The starting design is a 78-residue minibinder modelled against a DUF3368 domain-containing protein from Thiothrix.

Target sequence, possibly one domain of the protein: MAVIISDTGPLLALAGVEQLVILKTLFKTVLVPNAVYQECLAKRDRAAVLIEQAIDQGWLKVEVVTSTEDFPLCLGAGEQEAMQLAINYEQALLIMDDRLARREAMQRQLNFVGTVRVLWLAQQQGLLSNAVQVIDAMAANGYYISKKLLDELT

Starting binder sequence: QSMEEELERMIKENMRKMEKLIAKKKKEGDTELLFRAAIVYFKLENLLNAGEYIEITDEEKARELMKLKREVEELLRQ

Computed backbone of the complex, before any changes:
């Protein structure tokens, strides 16, 4: 089974619309590098509370990353640690939305998926009736992701 | 039909195979194979869209597609 590792954005976006539990249901366990964990707590808001609860429940697991390869300076610490953690595993899937982070992951042949595809999978499995409404709620919170992929590839 | 258009069609064909497998394994309650199929589906999608992120030639894309086709066929034999 692939190891699932999340960047900061997807965690905050899902927590912000009260949909963080989708990750538990789909993936059972999600790894969170320490830098991502610290970034998620920075505002000490409702999303941070939900993320702490998920950690207390044991399905979000904080992982310490002791050293990283050289990554482009435009990447944040959370993204660097998430990619380094993915490099350390034989089969990993990164959850990340940032375009520069995705470019770096692709150059390093790391597997990734965006939040829109997580919502798509949740809808396919009956966990959500309308992923577009969730994306709209994320946008109302200031988190913008493309709905293009939900229009089906036809 | 250009090589780019042919590769796009082939990638989408294999994505459809994985989408059907996901639906089948959901009905069977086989969560392990469902996730394996979803992972391959995401890999195919990343390849389909690779040109938006990196410079990739049609020949490089074709080689990656061949690797993913083997993963698709392995899952379909399950």
């Amino acid at each position: 089974m692939a190891v699932i590792i999340s960047d900061t954005g997807p965690l905050l976006a899902l927590a912000g619309v009260e949909q963080l539990v989708i990750l538990k249901t789909l993936f059972k366990t999600v790894l969170v590098p320490n830098a991502v964990y610290q970034e998620c707590l920075a505002k000490r808001d409702r999303a941070a509370v939900l993320i702490e609860q998920a950690i207390d429940q044991g399905w979000l697991k904080v992982e310490v990353v002791t050293s990283t390869e050289d990554f482009p300076l435009c990447l944040g610490a959370g993204e660097q640690e998430a990619m380094q953690l993915a490099i350390n595993y034989e089969q990993a899937l990164l959850i990340m939305d940032d375009r520069l982070a995705r470019r770096e992951a692709m150059q390093r042949q790391l597997n990734f998926v965006g939040t829109v595809r997580v919502l798509w999978l949740a809808q396919q499995q009956g966990l959500l009736s309308n992923a577009v409404q969730v994306i709209d709620a994320m946008a109302a919170n200031g988190y913008y992701i493309s709905k293009k992929l939900l229009d089906e590839l036809t | 039909q250009s090589m780019e258009e042919e590769l796009e069609r082939m990638i989408k064909e294999n994505m459809r195979k994985m989408e059907k497998l996901i639906a089948k394994k959901k009905k069977e309650g086989d969560t392990e194979l469902l996730f394996r199929a979803a992972i391959v589906y995401f890999k195919l999608e990343n390849l389909l869209n690779a040109g938006e992120y990196i410079e990739i030639t049609d020949e490089e894309k074709a080689r990656e597609l061949m690797k993913l086709k083997r993963e698709v066929e392995e899952l379909l034999r399950q």

The binder lays its second helix across the target. Binder Phe35 and Ile39 lie by the target's N-terminus, while binder Tyr41, Phe42 and Glu45 cover a surface around target Val113, Arg117 and Trp120. Further along, binder Asn46, Ala50, Tyr53 and Ile54 meet the region around target Met106 and Phe112. The first helix reaches target Gln124 and Gln125 through binder Lys26. All structures here, and all judgments of whether a mutation helps, harms or preserves binding, are computed rather than measured.

The first mutant changes binder lysine 43 to alanine. The lysine, on the second helix, rests against target Asn111. The predicted binding verdict is steady, and the starting design remains the best design so far. Alanine hardly reaches Asn111, which suggests that the lysine's contact contributes little here.

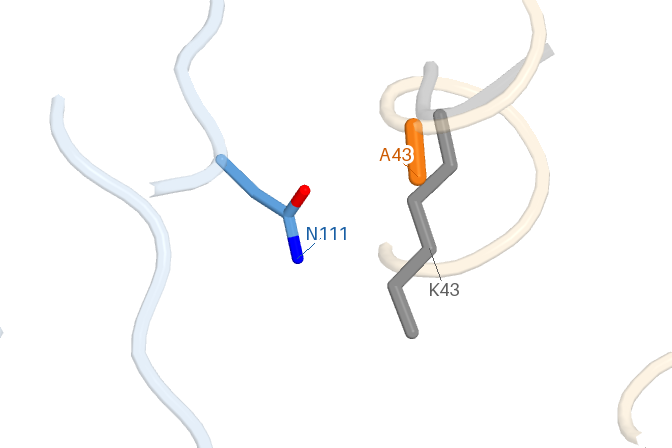
Lysine 43 to alanine beside target Asn111, with the old side chain gray, the new one orange and the target residue blue. Only one of the repeated predictions is pictured each time, with dashes for its possible hydrogen bonds; the discussion ignores those that don't recur across predictions.

Next, binder methionine 15 goes to phenylalanine, at a first-helix site with no consistent target contact. The mutation is predicted to weaken binding greatly. The mutant cannot be placed reliably on the target, so contacts offer no explanation. A rigid ring may disturb the binder's own packing where flexible methionine fits.

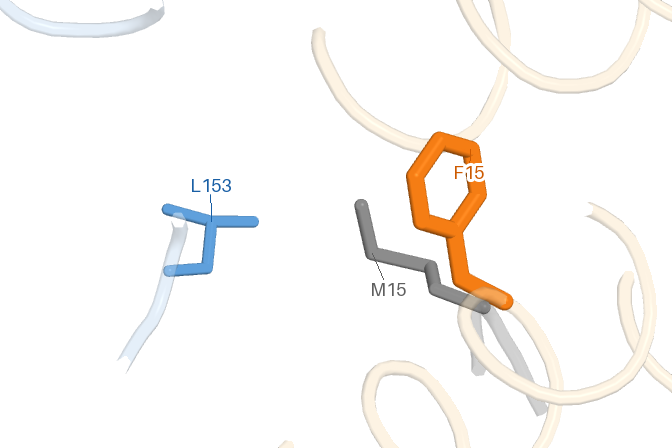
Methionine 15 to phenylalanine, overlaid on the earlier design's pose, with target Leu153.

Asparagine 46 to valine alters the binder's second helix, where the asparagine touches target Phe112 and hydrogen-bonds to its backbone. Compared with the best design so far, this produces far looser predicted binding. No dependable binding pose emerges. Valine's side chain cannot form a hydrogen bond, so it may leave that piece of target backbone without a polar partner.

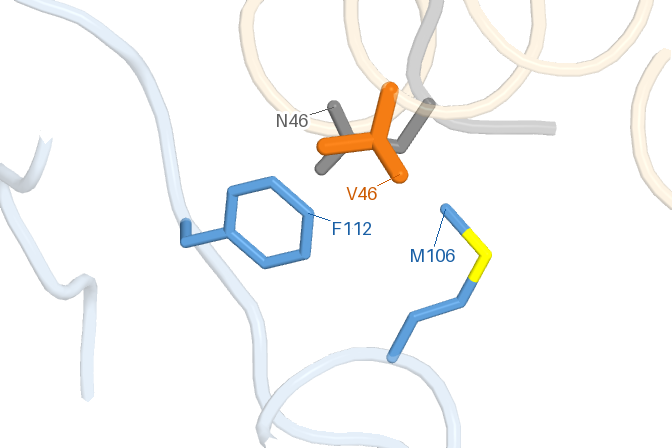
Asparagine 46 to valine, with target Met106 and Phe112.

Binder asparagine 46 to leucine replaces the same partner of target Phe112. The computed outcome is strongly negative for binding, and the binder's placement is again uncertain. Leucine branches at the same point as asparagine but lacks the amide, which suggests that approximate shape is not enough.

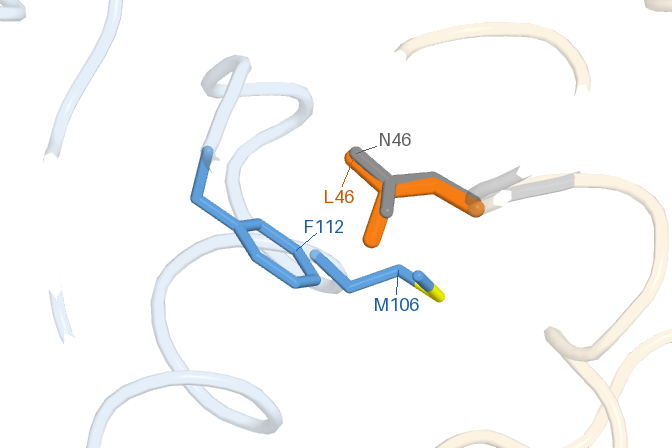
Asparagine 46 to leucine, overlaid on the earlier design's pose, with target Met106 and Phe112.

Binder alanine 38 to methionine lengthens a second-helix residue that only grazes target Leu121. The verdict on predicted binding: much worsened. There is no trustworthy pose to inspect, but the gap between the helix and the target may be too narrow for methionine. A light contact does not necessarily mean spare room.

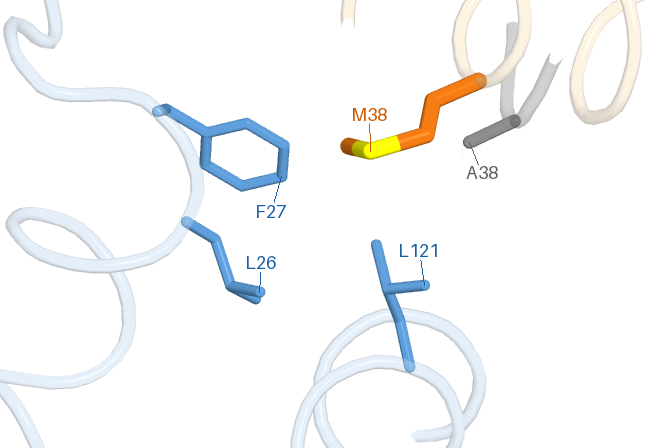
Alanine 38 to methionine, with target Leu26, Phe27 and Leu121.

On the binder's first helix, lysine 26 goes to phenylalanine. The lysine leans on target Gln125 and hydrogen-bonds to the backbone of Gln124 and Gln125. In the prediction, this mutation greatly strengthens binding. The ring sits against target Gln125 and Leu127. Elsewhere, binder Phe35 gains contact with target Val3, binder Tyr41 hydrogen-bonds to target Arg117, and binder Asn46 meets target Met106. Covering nonpolar surface is probably worth more here than hydrogen bonds that water could also supply, and it may help seat the second helix. Phe26 is carried forward in the best design so far.

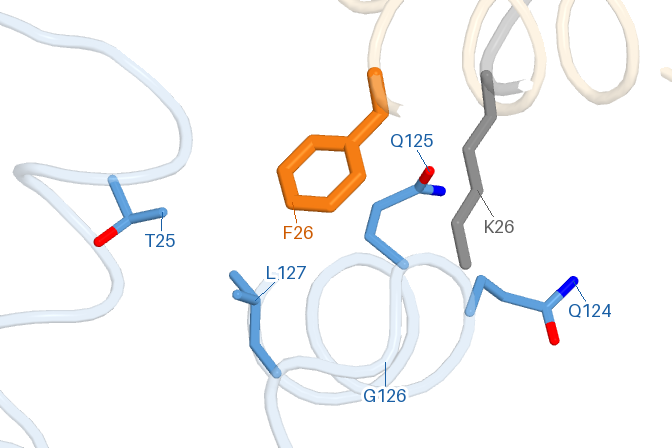
Lysine 26 to phenylalanine, with target Thr25, Gln124, Gln125 and Leu127.

Tyrosine 53 to isoleucine changes the end of the binder's second helix, where the ring lies among target Arg102, Arg103, Met106 and Phe112. Set against the best design so far, it gives much looser modelled binding. Isoleucine loses Arg102, and the second-helix contacts that arrived with binder Phe26 disappear. A short, branched side chain probably cannot span the surface that the ring covers.

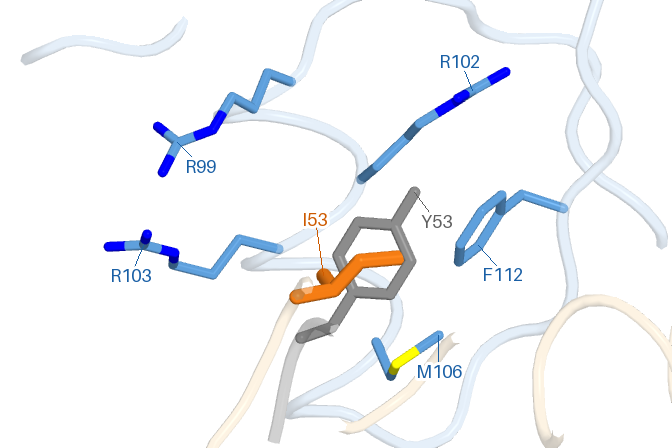
Tyrosine 53 to isoleucine, with target Arg102, Arg103, Met106 and Phe112.

Binder tyrosine 53 to methionine puts a flexible chain into the same arginine-lined site. The computed result is heavily negative for binding. Methionine keeps target Arg102, Met106 and Phe112 but loses Arg103, and the same second-helix contacts vanish. Reach alone seems insufficient, perhaps because a flat aromatic face packs especially well against arginines.

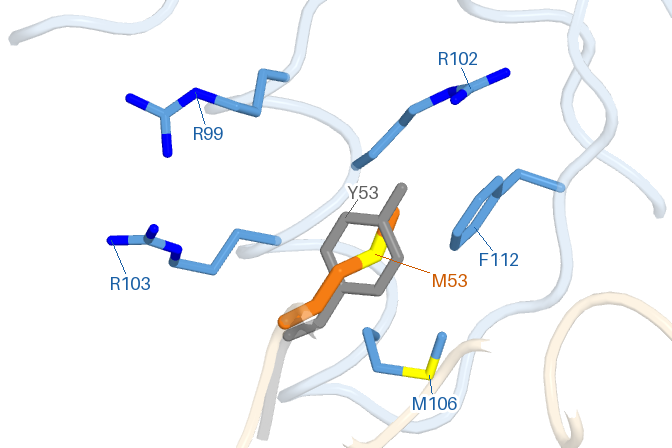
Tyrosine 53 to methionine, with target Arg102, Arg103, Met106 and Phe112.

Binder asparagine 46 to isoleucine replaces a residue that now touches target Met106, Asn111 and Phe112 while bonding to the Phe112 backbone. The predicted verdict is worsened binding. Isoleucine keeps those neighbours without the hydrogen bond, whose loss is a likely cause. The interface also shifts: binder Leu34 and Ala38 gain contacts, while binder Phe26, Phe35 and Phe42 lose target Leu127, Val3 and Arg117, respectively.

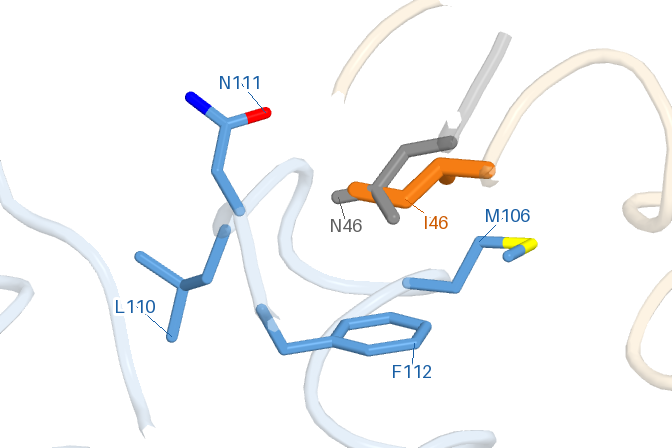
Asparagine 46 to isoleucine, with target Met106, Asn111 and Phe112.

Phenylalanine 42 to leucine shrinks a central residue of the binder's second helix, one that nestles against target Leu93, Val113 and Arg117. This is expected to weaken binding severely. The model finds no convincing placement for the mutant. Since leucine is also hydrophobic, the site probably depends on the ring's size and flatness as well.

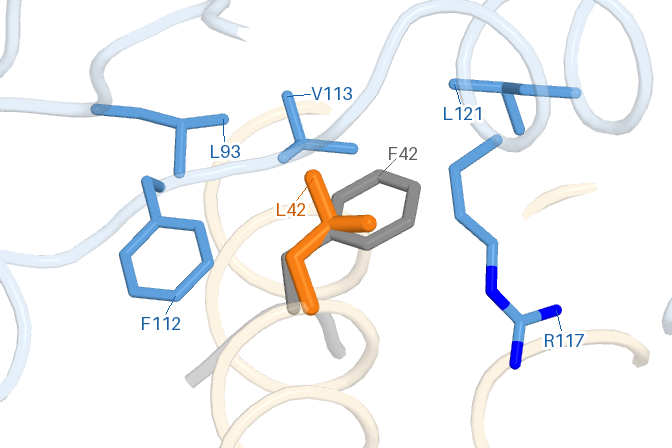
Phenylalanine 42 to leucine, with target Leu93, Val113 and Arg117.

Binder tyrosine 53 to glutamate puts a negative charge where the ring meets target Arg102, Arg103, Met106 and Phe112. Relative to the best design so far, predicted binding is far looser. Glutamate forms a salt bridge with target Arg99, and binder Glu52 gains one with target Lys148, but of the ring's packing partners only Met106 remains. Binder Phe35, Ile39 and Tyr41 also lose contacts. Complementary charge apparently cannot repay the loss of aromatic packing.

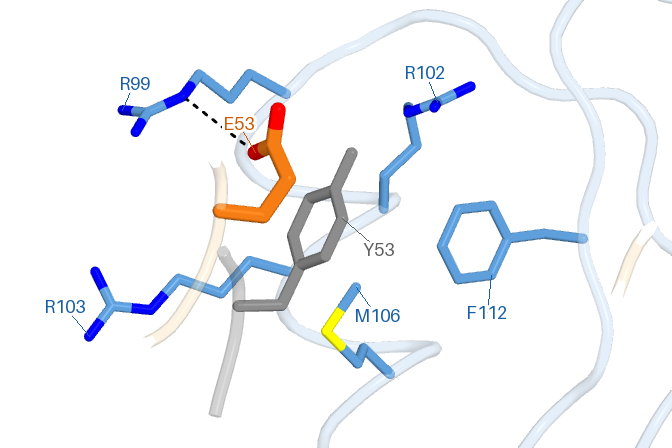
Tyrosine 53 to glutamate, with target Arg99, Arg102, Arg103 and Met106.

Binder isoleucine 11 to serine changes a first-helix residue that makes no lasting contact with the target. The computed outcome is sharply negative for binding. Serine makes none either, and the loss of contact between binder Asn46 and target Met106 hardly explains so large an effect. The isoleucine may help hold the binder's helices together, a job that suits a small polar residue poorly.

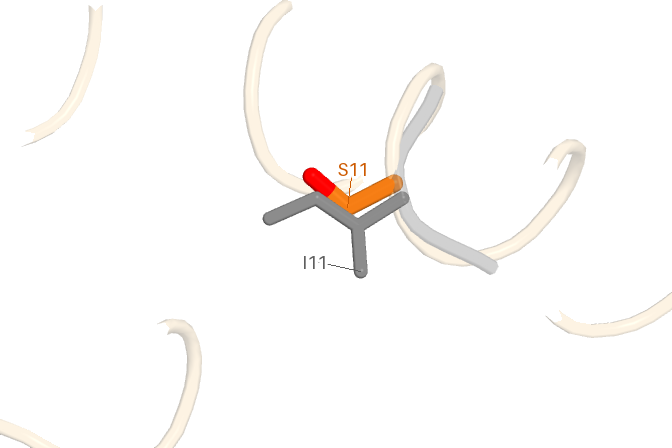
Isoleucine 11 to serine, with no target residue near enough to draw.

Glutamate 45 to leucine, on the binder's second helix, replaces a residue that lies along target Arg117 and forms a salt bridge with it. The modelled binding verdict: greatly worsened. Leucine still touches the arginine but cannot pair with its charge. With no other contacts changing, the salt bridge is the likely source of glutamate's advantage.

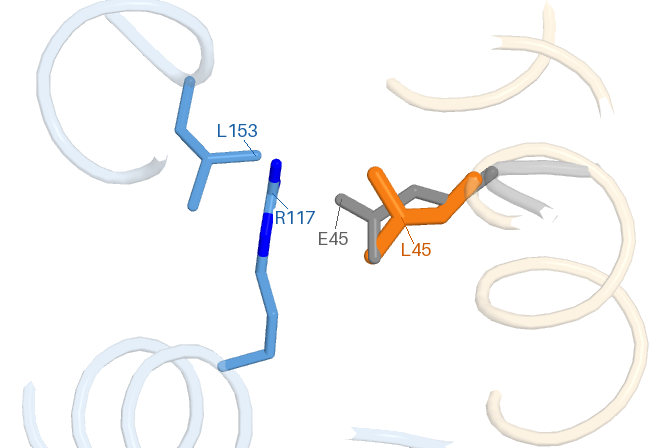
Glutamate 45 to leucine, with target Arg117 and Leu153.

In the loop after the binder's second helix, isoleucine 54 goes to threonine. The isoleucine rests on target Met106 and Gln107. The prediction is that this weakens binding by a wide margin. Threonine touches the same residues, so contacts alone do not account for the drop. Being smaller and more polar, it may cover the methionine less effectively.

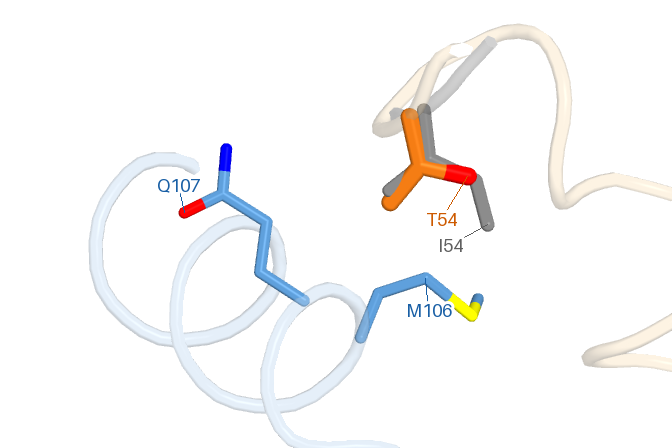
Isoleucine 54 to threonine, with target Met106 and Gln107.

Binder phenylalanine 42 to glutamate substitutes an acid for the ring that contacts target Leu93, Val113 and Arg117. Compared with the best design so far, it produces far looser computed binding, and no reliable pose is found. Although the arginine offers a positive charge, burying a carboxylate against leucine and valine is probably costly, on top of losing the ring.

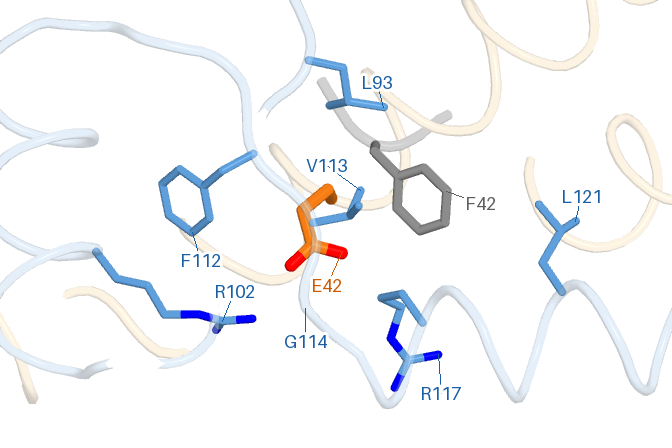
Phenylalanine 42 to glutamate, with target Leu93, Val113 and Arg117.

Binder asparagine 46 to tryptophan brings a large ring to the position that touches target Met106, Asn111 and Phe112 and bonds to the Phe112 backbone. The computed effect on binding is strongly negative. Tryptophan contacts Met106 and Phe112 but loses Asn111 and the hydrogen bond, while binder Tyr41, Tyr53 and Ile54 also lose interactions. Its bulk may add to the problem that every replacement here seems to share, the missing amide.

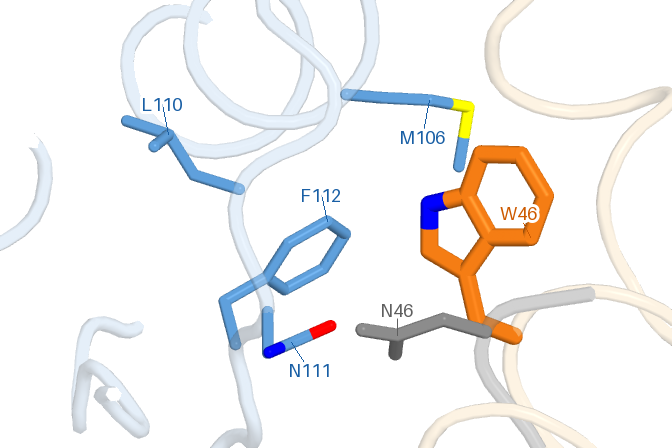
Asparagine 46 to tryptophan, with target Met106, Asn111 and Phe112.

Phenylalanine 35 to isoleucine falls early in the binder's second helix, where the ring meets target Ala2, Val3, Ile4 and Phe27. The predicted binding verdict is improved. Isoleucine gives up Val3 and keeps the others, while binder Phe26, Thr31 and Ile39 gain target Thr25, Phe27 and Gln91, respectively. A more compact hydrophobic residue may let its neighbours settle closer. Ile35 joins Phe26 in the best design so far.

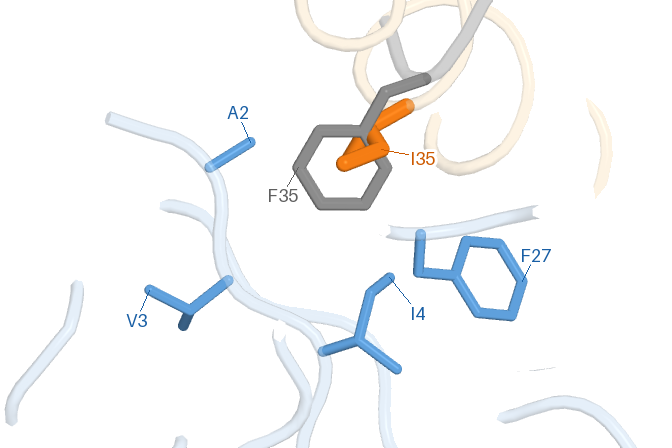
Phenylalanine 35 to isoleucine, with target Ala2, Val3, Ile4 and Phe27.

Binder alanine 23 to leucine enlarges a first-helix residue that just brushes target Gln125. This is predicted to leave binding about as it is. Leucine makes fuller contact with Gln125, but binder Ile39 loses target Ala92. The changes may cancel, or both may matter little, and the mutation is not kept.

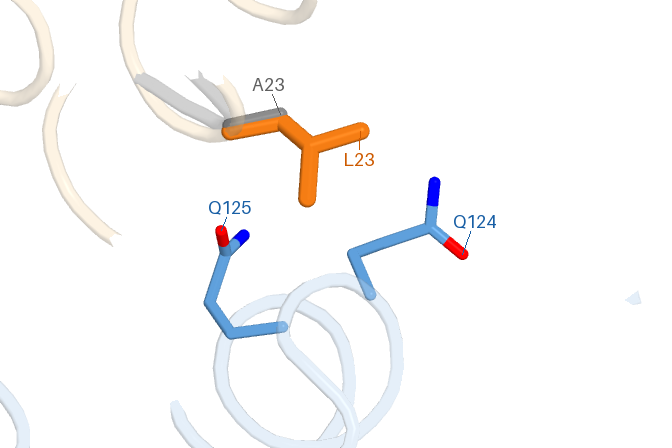
Alanine 23 to leucine, with target Gln124 and Gln125.

Binder lysine 43 to alanine is now made alongside Phe26 and Ile35, with the lysine still resting on target Asn111. Computed against the best design so far, the outcome is positive for binding, and Ala43 is kept. Alanine scarcely meets Asn111, and binder Asn46 loses target Met106, so the contacts do not explain the gain. Removing a long, charged chain may help once the helix sits differently. The same mutation is neutral in the starting design, a reminder that an effect can depend on the surrounding sequence.

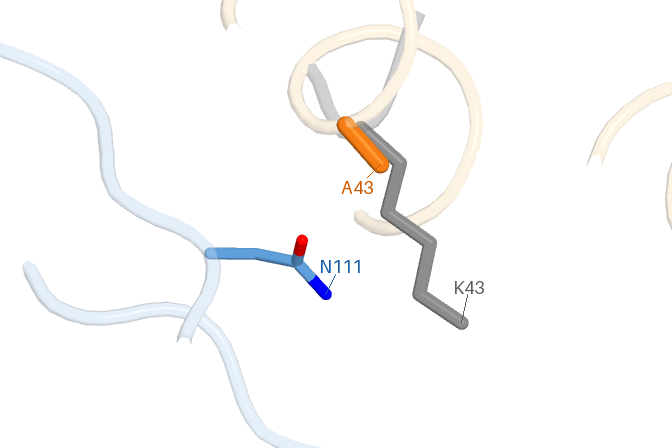
Lysine 43 to alanine, with target Asn111.

The best design overall combines binder lysine 26 to phenylalanine, phenylalanine 35 to isoleucine and lysine 43 to alanine. Its predicted binding is far better than that of the start, and its interface is modelled with confidence.

Final binder sequence: QSMEEELERMIKENMRKMEKLIAKKFKEGDTELLIRAAIVYFALENLLNAGEYIEITDEEKARELMKLKREVEELLRQ

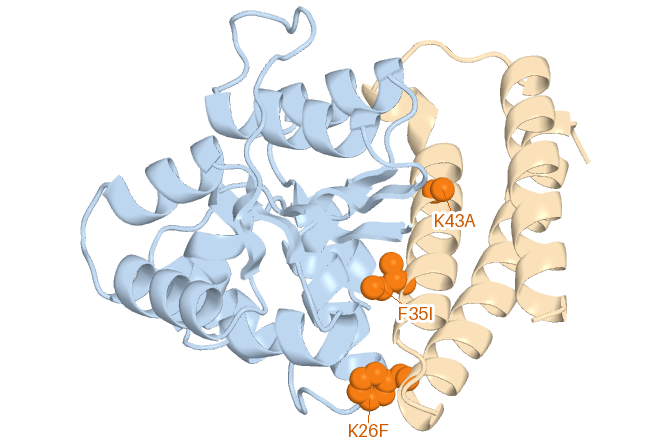
The whole final complex, with the target pale blue, the binder pale orange and side chains that differ from the start as orange spheres.

For this target, the predictions favor a helix that combines aromatic packing with well-placed polar groups. They prefer phenylalanine at binder position 42, against target Leu93, Val113 and Arg117, and tyrosine at binder position 53, among target Arg102, Arg103, Met106 and Phe112. Between these rings, they favor binder Glu45 for its salt bridge to target Arg117 and binder Asn46 for its hydrogen bond to the backbone of target Phe112. At the edges, the preference is hydrophobic: binder Phe26 by target Gln125 and Leu127, a compact binder Ile35 by target Ala2, Ile4 and Phe27, and binder Ile54 on target Met106. Small side chains suit binder position 38 and, with Phe26 and Ile35 present, position 43.

In the binder, the predictions argue against aliphatic or acidic replacements for the rings at 42 and 53, hydrophobic replacements at 45 and 46, a long side chain at 38 and a small polar one at 54. They also favor keeping binder Ile11 and Met15, which have no steady contact with the target but may support the fold that presents the interface.